A tryptophan on a short helix marks one side of the site considered here, on an AraC family ligand binding domain-containing protein from Alcaligenaceae. The binder is an 83-residue helical minibinder. Every structure and every change in binding described here comes from computation, not from measurement.

Target sequence: MNDLTMLPRHLTVVLDEDVLSVPARPEASTGRLETQMFLASGADGENTAMKAHYGAGVWSQWHSHPLGQILYILSGVCRVQREGGGVFYARAGDVVWLAPDETHRHGADEGGPMSYLSIQGVLGGEHALWAGQRCGTSRGAGPS

Starting binder sequence: GVEELFKLIRDSKDAETLVARFKKIMNEEFKGEDLELLRRHFEVFKKNYKKLKASGSKEVLELTKEMLGQALSIFEAQINNVI

A model of the two together, with the target as the first chain:
Amino acid sequence: MNDLTMLPRHLTVVLDEDVLSVPARPEASTGRLETQMFLASGADGENTAMKAHYGAGVWSQWHSHPLGQILYILSGVCRVQREGGGVFYARAGDVVWLAPDETHRHGADEGGPMSYLSIQGVLGGEHALWAGQRCGTSRGAGPS
Amino acid sequence: GVEELFKLIRDSKDAETLVARFKKIMNEEFKGEDLELLRRHFEVFKKNYKKLKASGSKEVLELTKEMLGQALSIFEAQINNVI
Repeated sequence: MNDLTMLPRHLTVVLDEDVLSVPARPEASTGRLETQMFLASGADGENTAMKAHYGAGVWSQWHSHPLGQILYILSGVCRVQREGGGVFYARAGDVVWLAPDETHRHGADEGGPMSYLSIQGVLGGEHALWAGQRCGTSRGAGPS
Repeated sequence: GVEELFKLIRDSKDAETLVARFKKIMNEEFKGEDLELLRRHFEVFKKNYKKLKASGSKEVLELTKEMLGQALSIFEAQINNVI
């Protein structure tokens, strides 16, 4: 990544209506997952901000975040599970904290769709690492 | 590709020239689903660019670079790393 992948240097309002909702790659989940990326960065220590929209019963694949992740549940019931642990539930208004490098998955409960806002920091040019991916493995000179 | 577009944004000295060259490179070097996605990002950018120009801002070039840089960074994340 280059210096143009930093967060805006000025006060910025990102309108939800302007943020494209696009299907996640099929390997990212067990079913329907769409994402909206509000803020992007490749600069270490900066936060990225996204919304994710899950179909009922859909899970993300296992992944981690090098600087952790905050989820704020916007609607529905979120299921979240760390590797080797049980399933926890969060609903609209609740916050989930995923610690740095903690392998986990999250998704919608079986009863209906779920959406959250997520905020995750960048380290080594990455805000997320998928199962089987090591920190520092990304496209180009910067970190996938 | 994407690297060339980032270089264009970094090196440009004029907002109108930057926008025109971005569009040209986008249409010439991207194809299929990637082109369609990048075009969607570019359309959102253009809507906001028109508002920026109408605002009378003295920082049009700098803000144009920030907006296009974000659009391109988001596009890159969507084609490579999806959460």

Each trial makes substitutions in the binder and is compared with the baseline, the best design up to that point.

What consequence does L37→F + Q78→R have? Predicted binding becomes weaker. Binder L37 on helix 3 grazes target L20 and V22, and Q78 on helix 4 rests against the same V22. The variant cannot be placed with confidence. Two larger side chains may crowd this hydrophobic patch, though their effects cannot be separated.

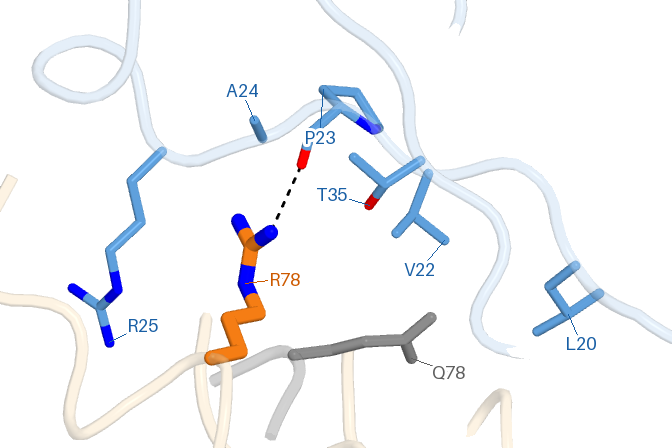
Q78→R near target V22, R25 and T35, with the old side chain gray, the new one orange and target residues blue, as in all close-ups. Here and below, any dashes link polar atoms that lie close in one sampled model; the description keeps to bonds found in a majority of the models.

Is E59→P + I83→V bad news? No, it is neutral in the prediction. The binder's loop residue E59 only brushes target H10, and proline finds no lasting partner. At the C-terminus, valine keeps isoleucine's contact with the target's tryptophan, W130, while trading M50 and H127 for L33 and H63. One set of packing partners seems to replace another.

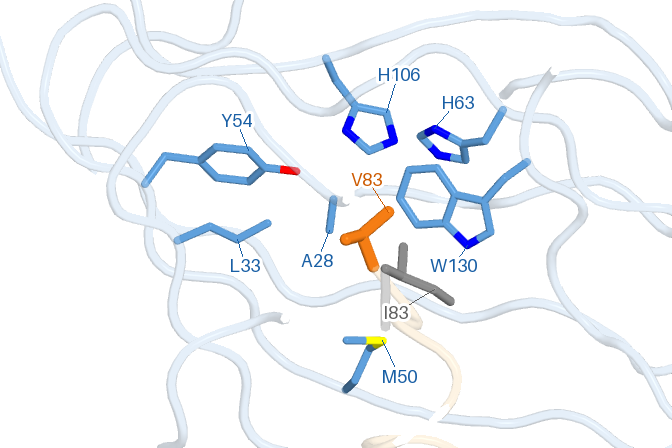
I83→V among target L33, M50, H63 and W130.

Is F6→H + E59→Y worth synthesizing for tighter binding? Probably not; computed binding looks unchanged. On binder helix 1, F6 packs against target T5, whereas histidine hydrogen-bonds to it, perhaps an even exchange. Tyrosine at 59, like proline, makes no persistent contact.

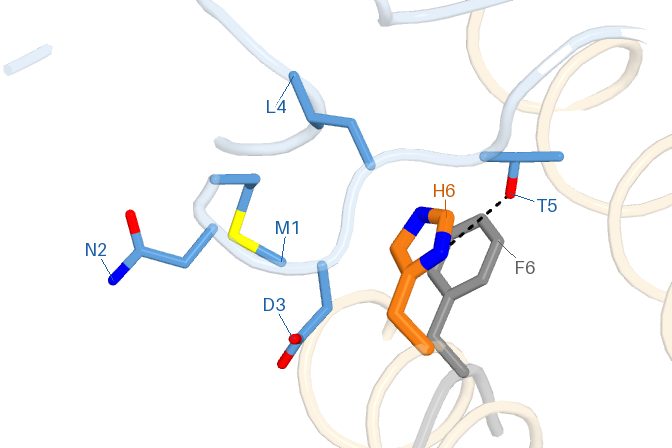
F6→H beside target L4 and T5.

Does I74→K strengthen binding? Yes, predicted binding improves, and this becomes the baseline. On helix 4, isoleucine lies against target M37. Lysine preserves that packing and adds a hydrogen bond to the backbone of target F38, suggesting that this strand suits a long hydrocarbon stem with a polar tip. The pose also shifts: binder D34 pairs with target R25 and binder L37 settles on V22, while binder K47 loses its salt bridge to target D18.

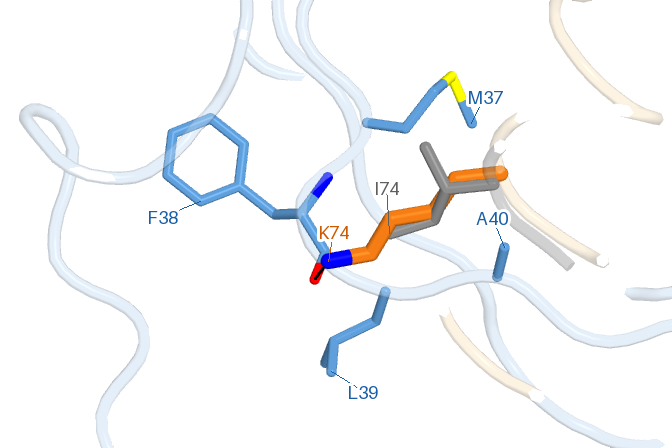
I74→K beside target M37 and F38.

Does Q70→V + N81→V do anything to binding? Yes, it greatly weakens predicted binding. Q70 on helix 4 hydrogen-bonds to the target backbone at M6 and A40. N81, in the binder's tail, does so at target R25 and touches A28 and W130. Valine side chains cannot make such bonds, which may be why no reliable pose emerges.

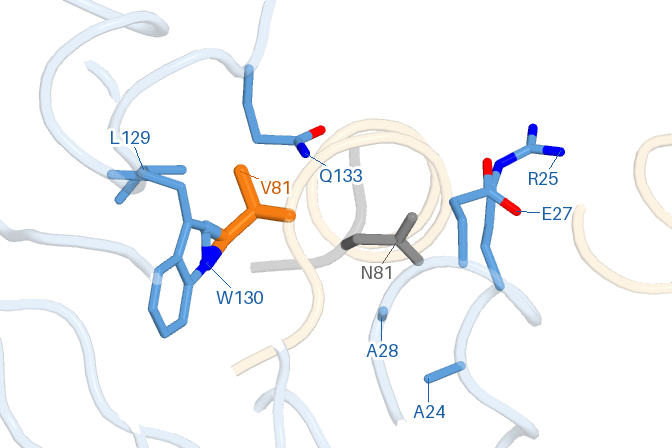
N81→V near target R25, A28 and W130.

Could I9→D + E76→L boost affinity? Yes, it likely does in the model, and both substitutions enter the baseline. Neither old side chain has a steady partner in the previous baseline. Leucine on helix 4 now meets target L129, a sensible hydrophobic match, while aspartate on helix 1 sits near the like charge of target D3. The pose shifts again, bringing binder F6 against target N2 and T5, so the gain cannot be assigned to either substitution.

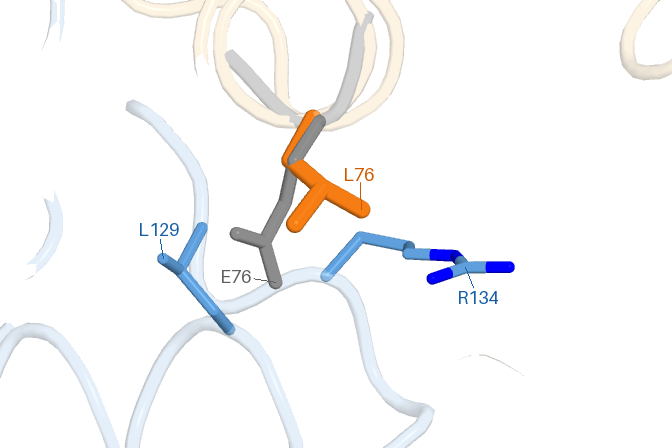
E76→L near target L129 and R134.

What does N81→E do to binding? Predicted binding becomes weaker. Binder N81 hydrogen-bonds to target E27 and the R25 backbone. Glutamate loses both bonds, gaining a salt bridge with R25 and contact with W130. The neutral amide's hydrogen bonds are apparently worth more than the charge pair.

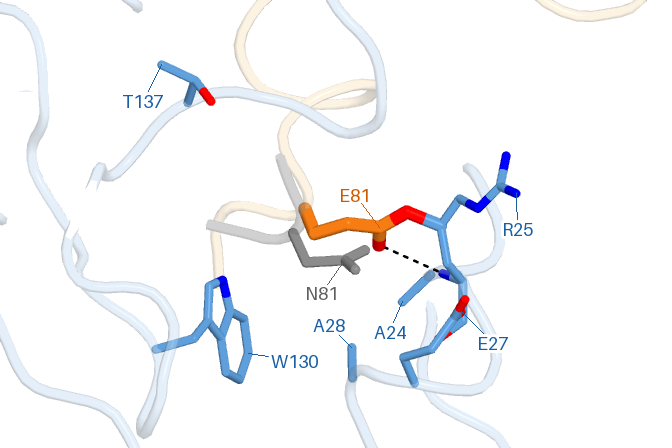
N81→E near target R25, E27 and W130.

Is G69→I bad news? Yes, modelled binding suffers. Glycine on helix 4 just reaches target L4. Isoleucine packs against target T5, but binder F6 loses its hold on target N2. The added bulk may displace the target's N-terminal segment.

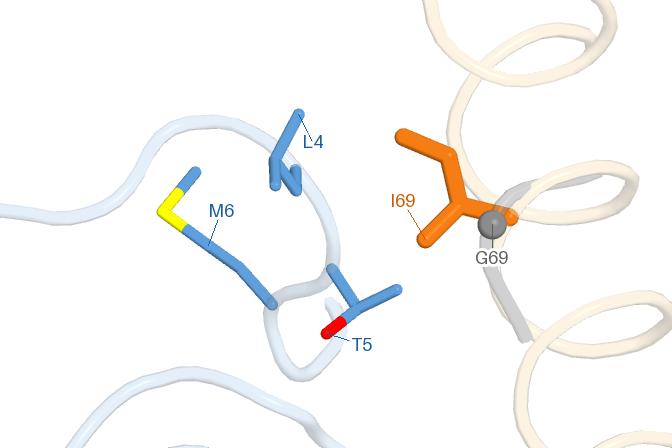
G69→I beside target L4, T5 and M6.

Is S73→Y + I83→L worth making? Yes, it is predicted to bind more tightly and becomes the baseline. Serine on helix 4 touches only target A40, whereas tyrosine spans L4, T5, A40, S41, G42 and L129. Leucine keeps the terminal residue's packing on target S60 and H63 and its backbone bonds to H65 and Q69, and adds L33. Binder E62 and K65 also engage target R9 and D3, respectively, and binder F6 reaches target E126. The ring plausibly fills an empty space, although neither substitution is tested alone.

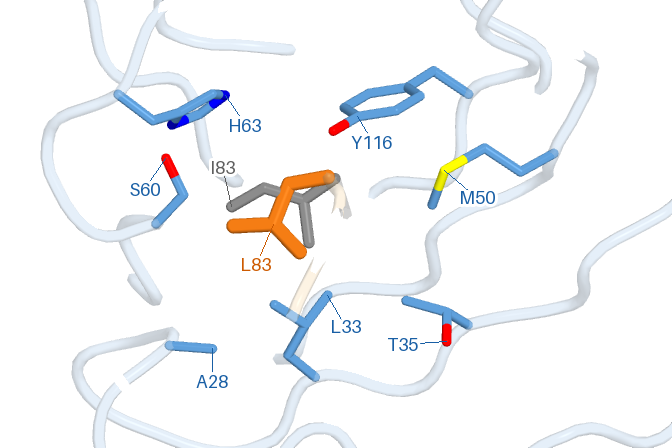
I83→L among target L33, S60 and H63.

Does L37→W + L83→T strengthen binding? No, predicted binding gets far weaker, and no dependable pose is found. Tryptophan may be too large where binder L37 meets target V22, and threonine offers less hydrophobic surface to target L33 than leucine does. Either could be responsible.

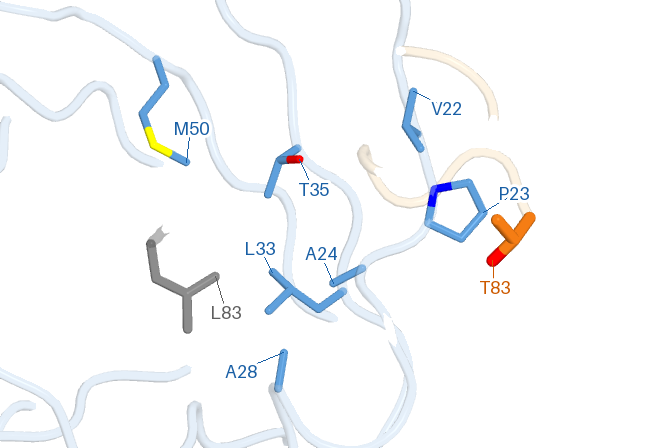
L83→T near target L33, T35 and M50, with the variant overlaid on the baseline's pose.

Does L37→E have any effect? Yes, it sharply weakens computed binding. Binder leucine packs on target V22, and with glutamate the model settles on no clear arrangement. This single substitution shows that the position matters, probably because a charge is costly against a hydrophobic patch.

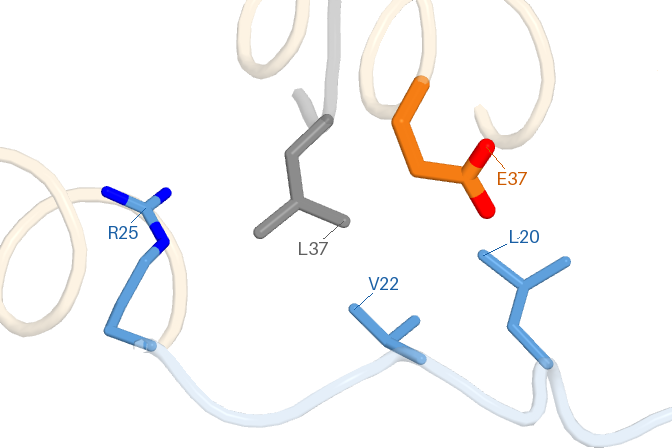
L37→E near target L20, V22 and R25, with the variant overlaid on the baseline's pose.

Could E66→R + L83→F raise affinity? No, it is expected to lower it greatly, and the pose becomes uncertain. E66 on helix 4 packs on target P8 and holds R9 through a salt bridge and a bond to its backbone. Arginine would put two positive charges together. Phenylalanine may also fit poorly in leucine's place by target L33 and H63.

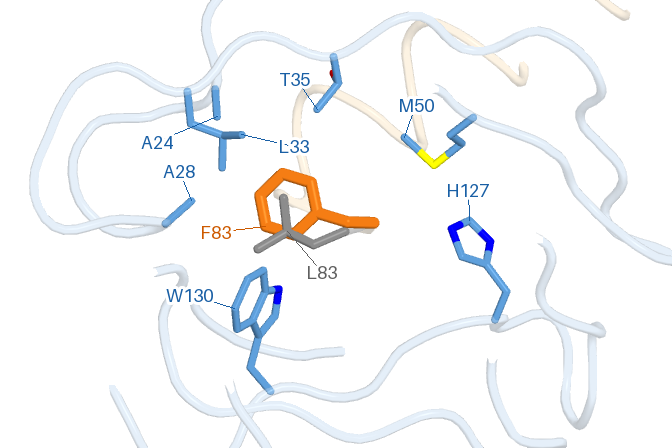
L83→F near target L33, M50 and W130.

What follows from D9→E + N80→R? Predicted binding weakens. Glutamate, like binder D9, bonds to the target's N-terminal backbone and stays near the negative D3. At the end of helix 4, arginine exchanges asparagine's packing on target G132 for a salt bridge to E126 and a backbone bond to W130. Binder F6 loses target E126 and K74 loses its bond to the target M37 backbone, so the new contacts may come at the expense of better ones.

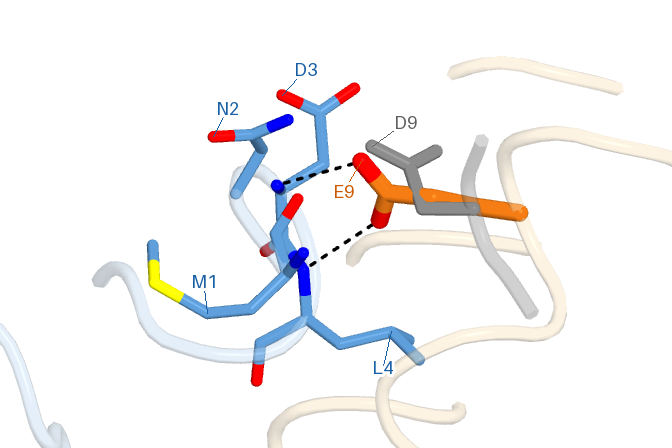
D9→E beside target N2, D3 and L4.

Is N81→V + V82→M bad news? Yes, predicted binding suffers badly. Valine at 81 stays against target R25 and A28 and gains W130, but loses the bond to the R25 backbone. Binder V82 lightly touches target T35, M37, M50 and H65, whereas methionine goes to H127 and A128. The tail seems to rearrange, and the F6 and K74 contacts lost in the previous trial disappear here too.

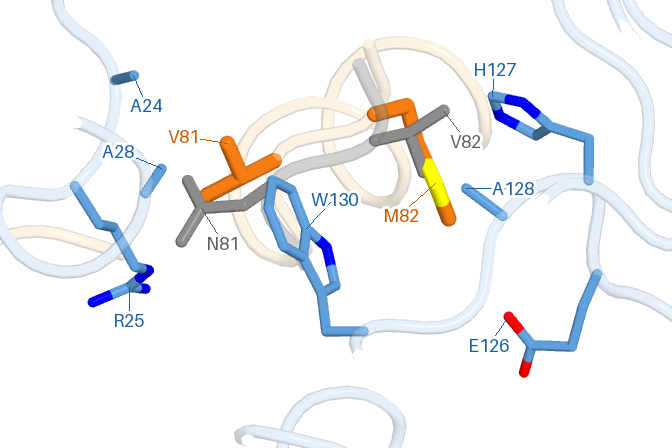
N81→V + V82→M near target R25, H127, A128 and W130.

Is E33→N worth synthesizing? No, the model suggests it binds worse. Binder E33 on helix 3 has only marginal contact with target R25, and asparagine has no stable contact. So small a change does not explain the result, though a longer-range attraction to the arginine may be lost.

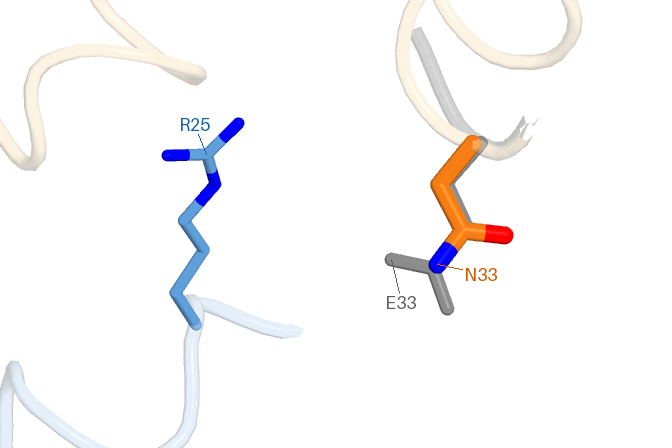
E33→N near target R25.

Does L37→F + L76→E tighten binding? No, predicted binding is much weaker, with no trustworthy pose. Binder L76 has no steady target contact in this baseline, so contacts say little about restoring its glutamate. Phenylalanine replaces the leucine on target V22, and the result fits the idea that rings do not suit that spot, without isolating it.

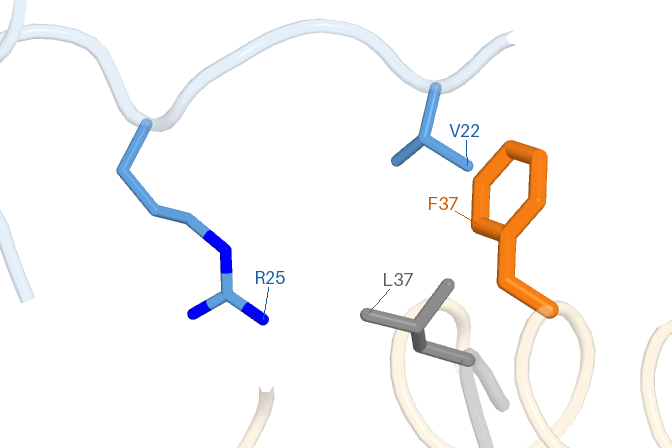
L37→F near target V22 and R25, with the variant overlaid on the baseline's pose.

Does V82→W do anything to binding? Yes, it weakens it in the prediction. Like methionine, tryptophan leaves valine's light contacts for target H127. Binder L83 loses target S60, and F6 loses target E126. A larger side chain here appears to disturb the seating of the tail.

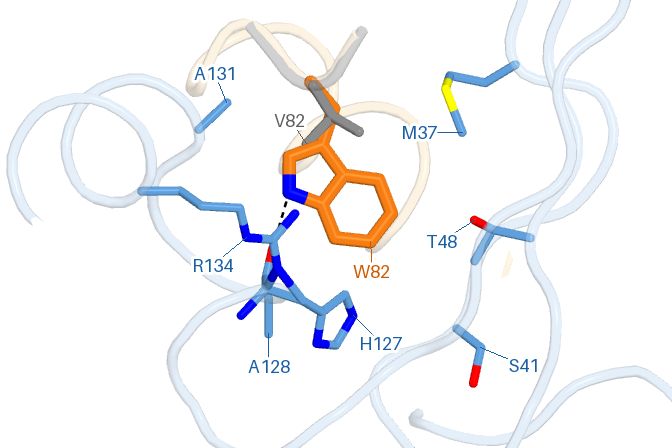
V82→W near target M37, H127 and A128.

Could E33→K + R40→N improve affinity? No, computed binding falls steeply, and the binder has no well-defined placement. Lysine brings a positive charge near target R25. Also on helix 3, binder R40 packs against target L20, which the shorter asparagine may not reach. Both changes could contribute.

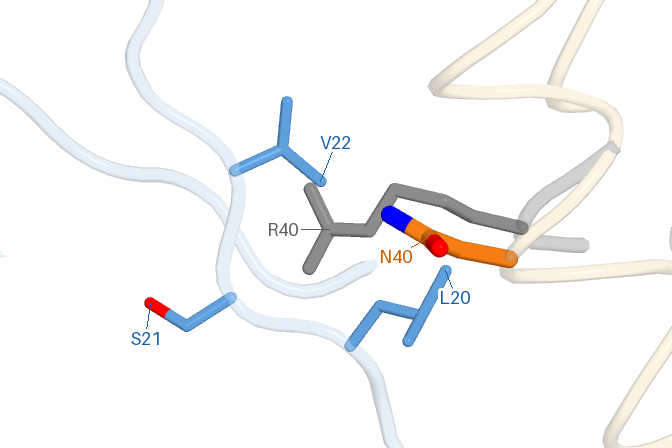
R40→N near target L20, S21 and V22, with the variant overlaid on the baseline's pose.

What consequence does E33→R + V82→L have? Predicted binding becomes far weaker. Arginine finds no steady partner where glutamate grazed target R25, and may be repelled by it. Leucine moves to target H127 and A128, echoing the other enlargements of binder V82. The E62 salt bridge to target R9 is lost, along with the F6 contact with target E126 and the K74 bond to target M37.

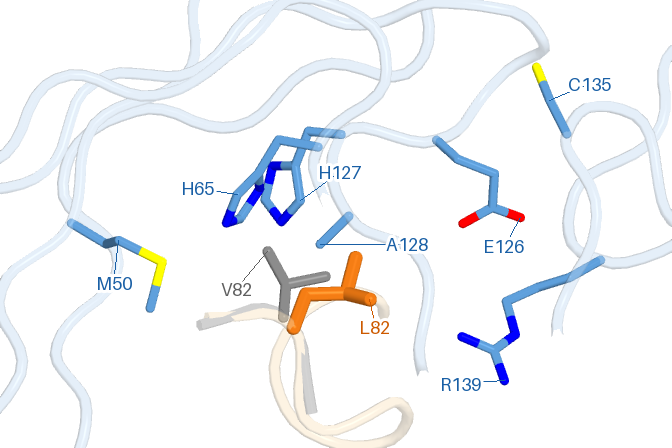
V82→L near target H65, H127 and A128.

The best design overall carries I9→D + S73→Y + I74→K + E76→L + I83→L. It is predicted to bind far better than the start, with a confidently modelled interface.

Final binder sequence: GVEELFKLDRDSKDAETLVARFKKIMNEEFKGEDLELLRRHFEVFKKNYKKLKASGSKEVLELTKEMLGQALYKFLAQINNVL

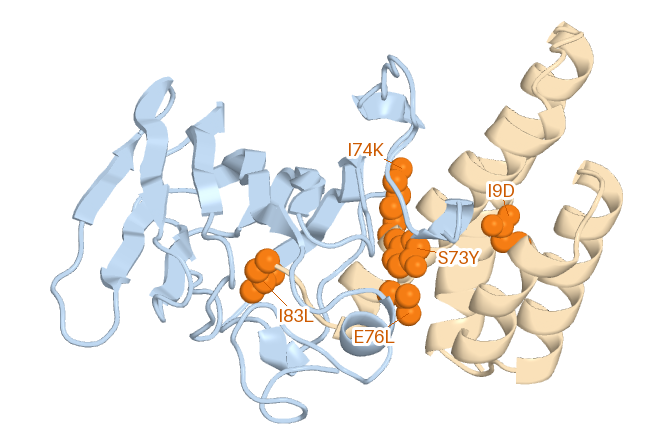
The final complex, with the target pale blue, the binder pale orange and side chains that differ from the start as orange spheres.

The predictions favor an interface built around binder helix 4. That means an aromatic ring at 73 between the target's N-terminus and its A40–G42 loop, and lysine at 74 to pack on target M37 and bond to the strand's backbone. Q70 and Q78 supply further hydrogen bonds, and acidic residues at 62 and 66 face target R9. On helix 3, leucine at 37 suits target V22, R40 covers target L20, and acids at 33 and 34 lie near target R25. In the tail, the models prefer asparagine at 81, a small valine at 82 and an aliphatic residue such as leucine at 83.

They disfavor an acid at 37, bulk at 69 or 82, and loss of the amide at 81. On the less direct evidence of paired substitutions, they also argue against rings at 37 and positive charges at 33 or 66. A new contact, even a salt bridge, is a poor bargain in these predictions when established hydrogen bonds are given up for it.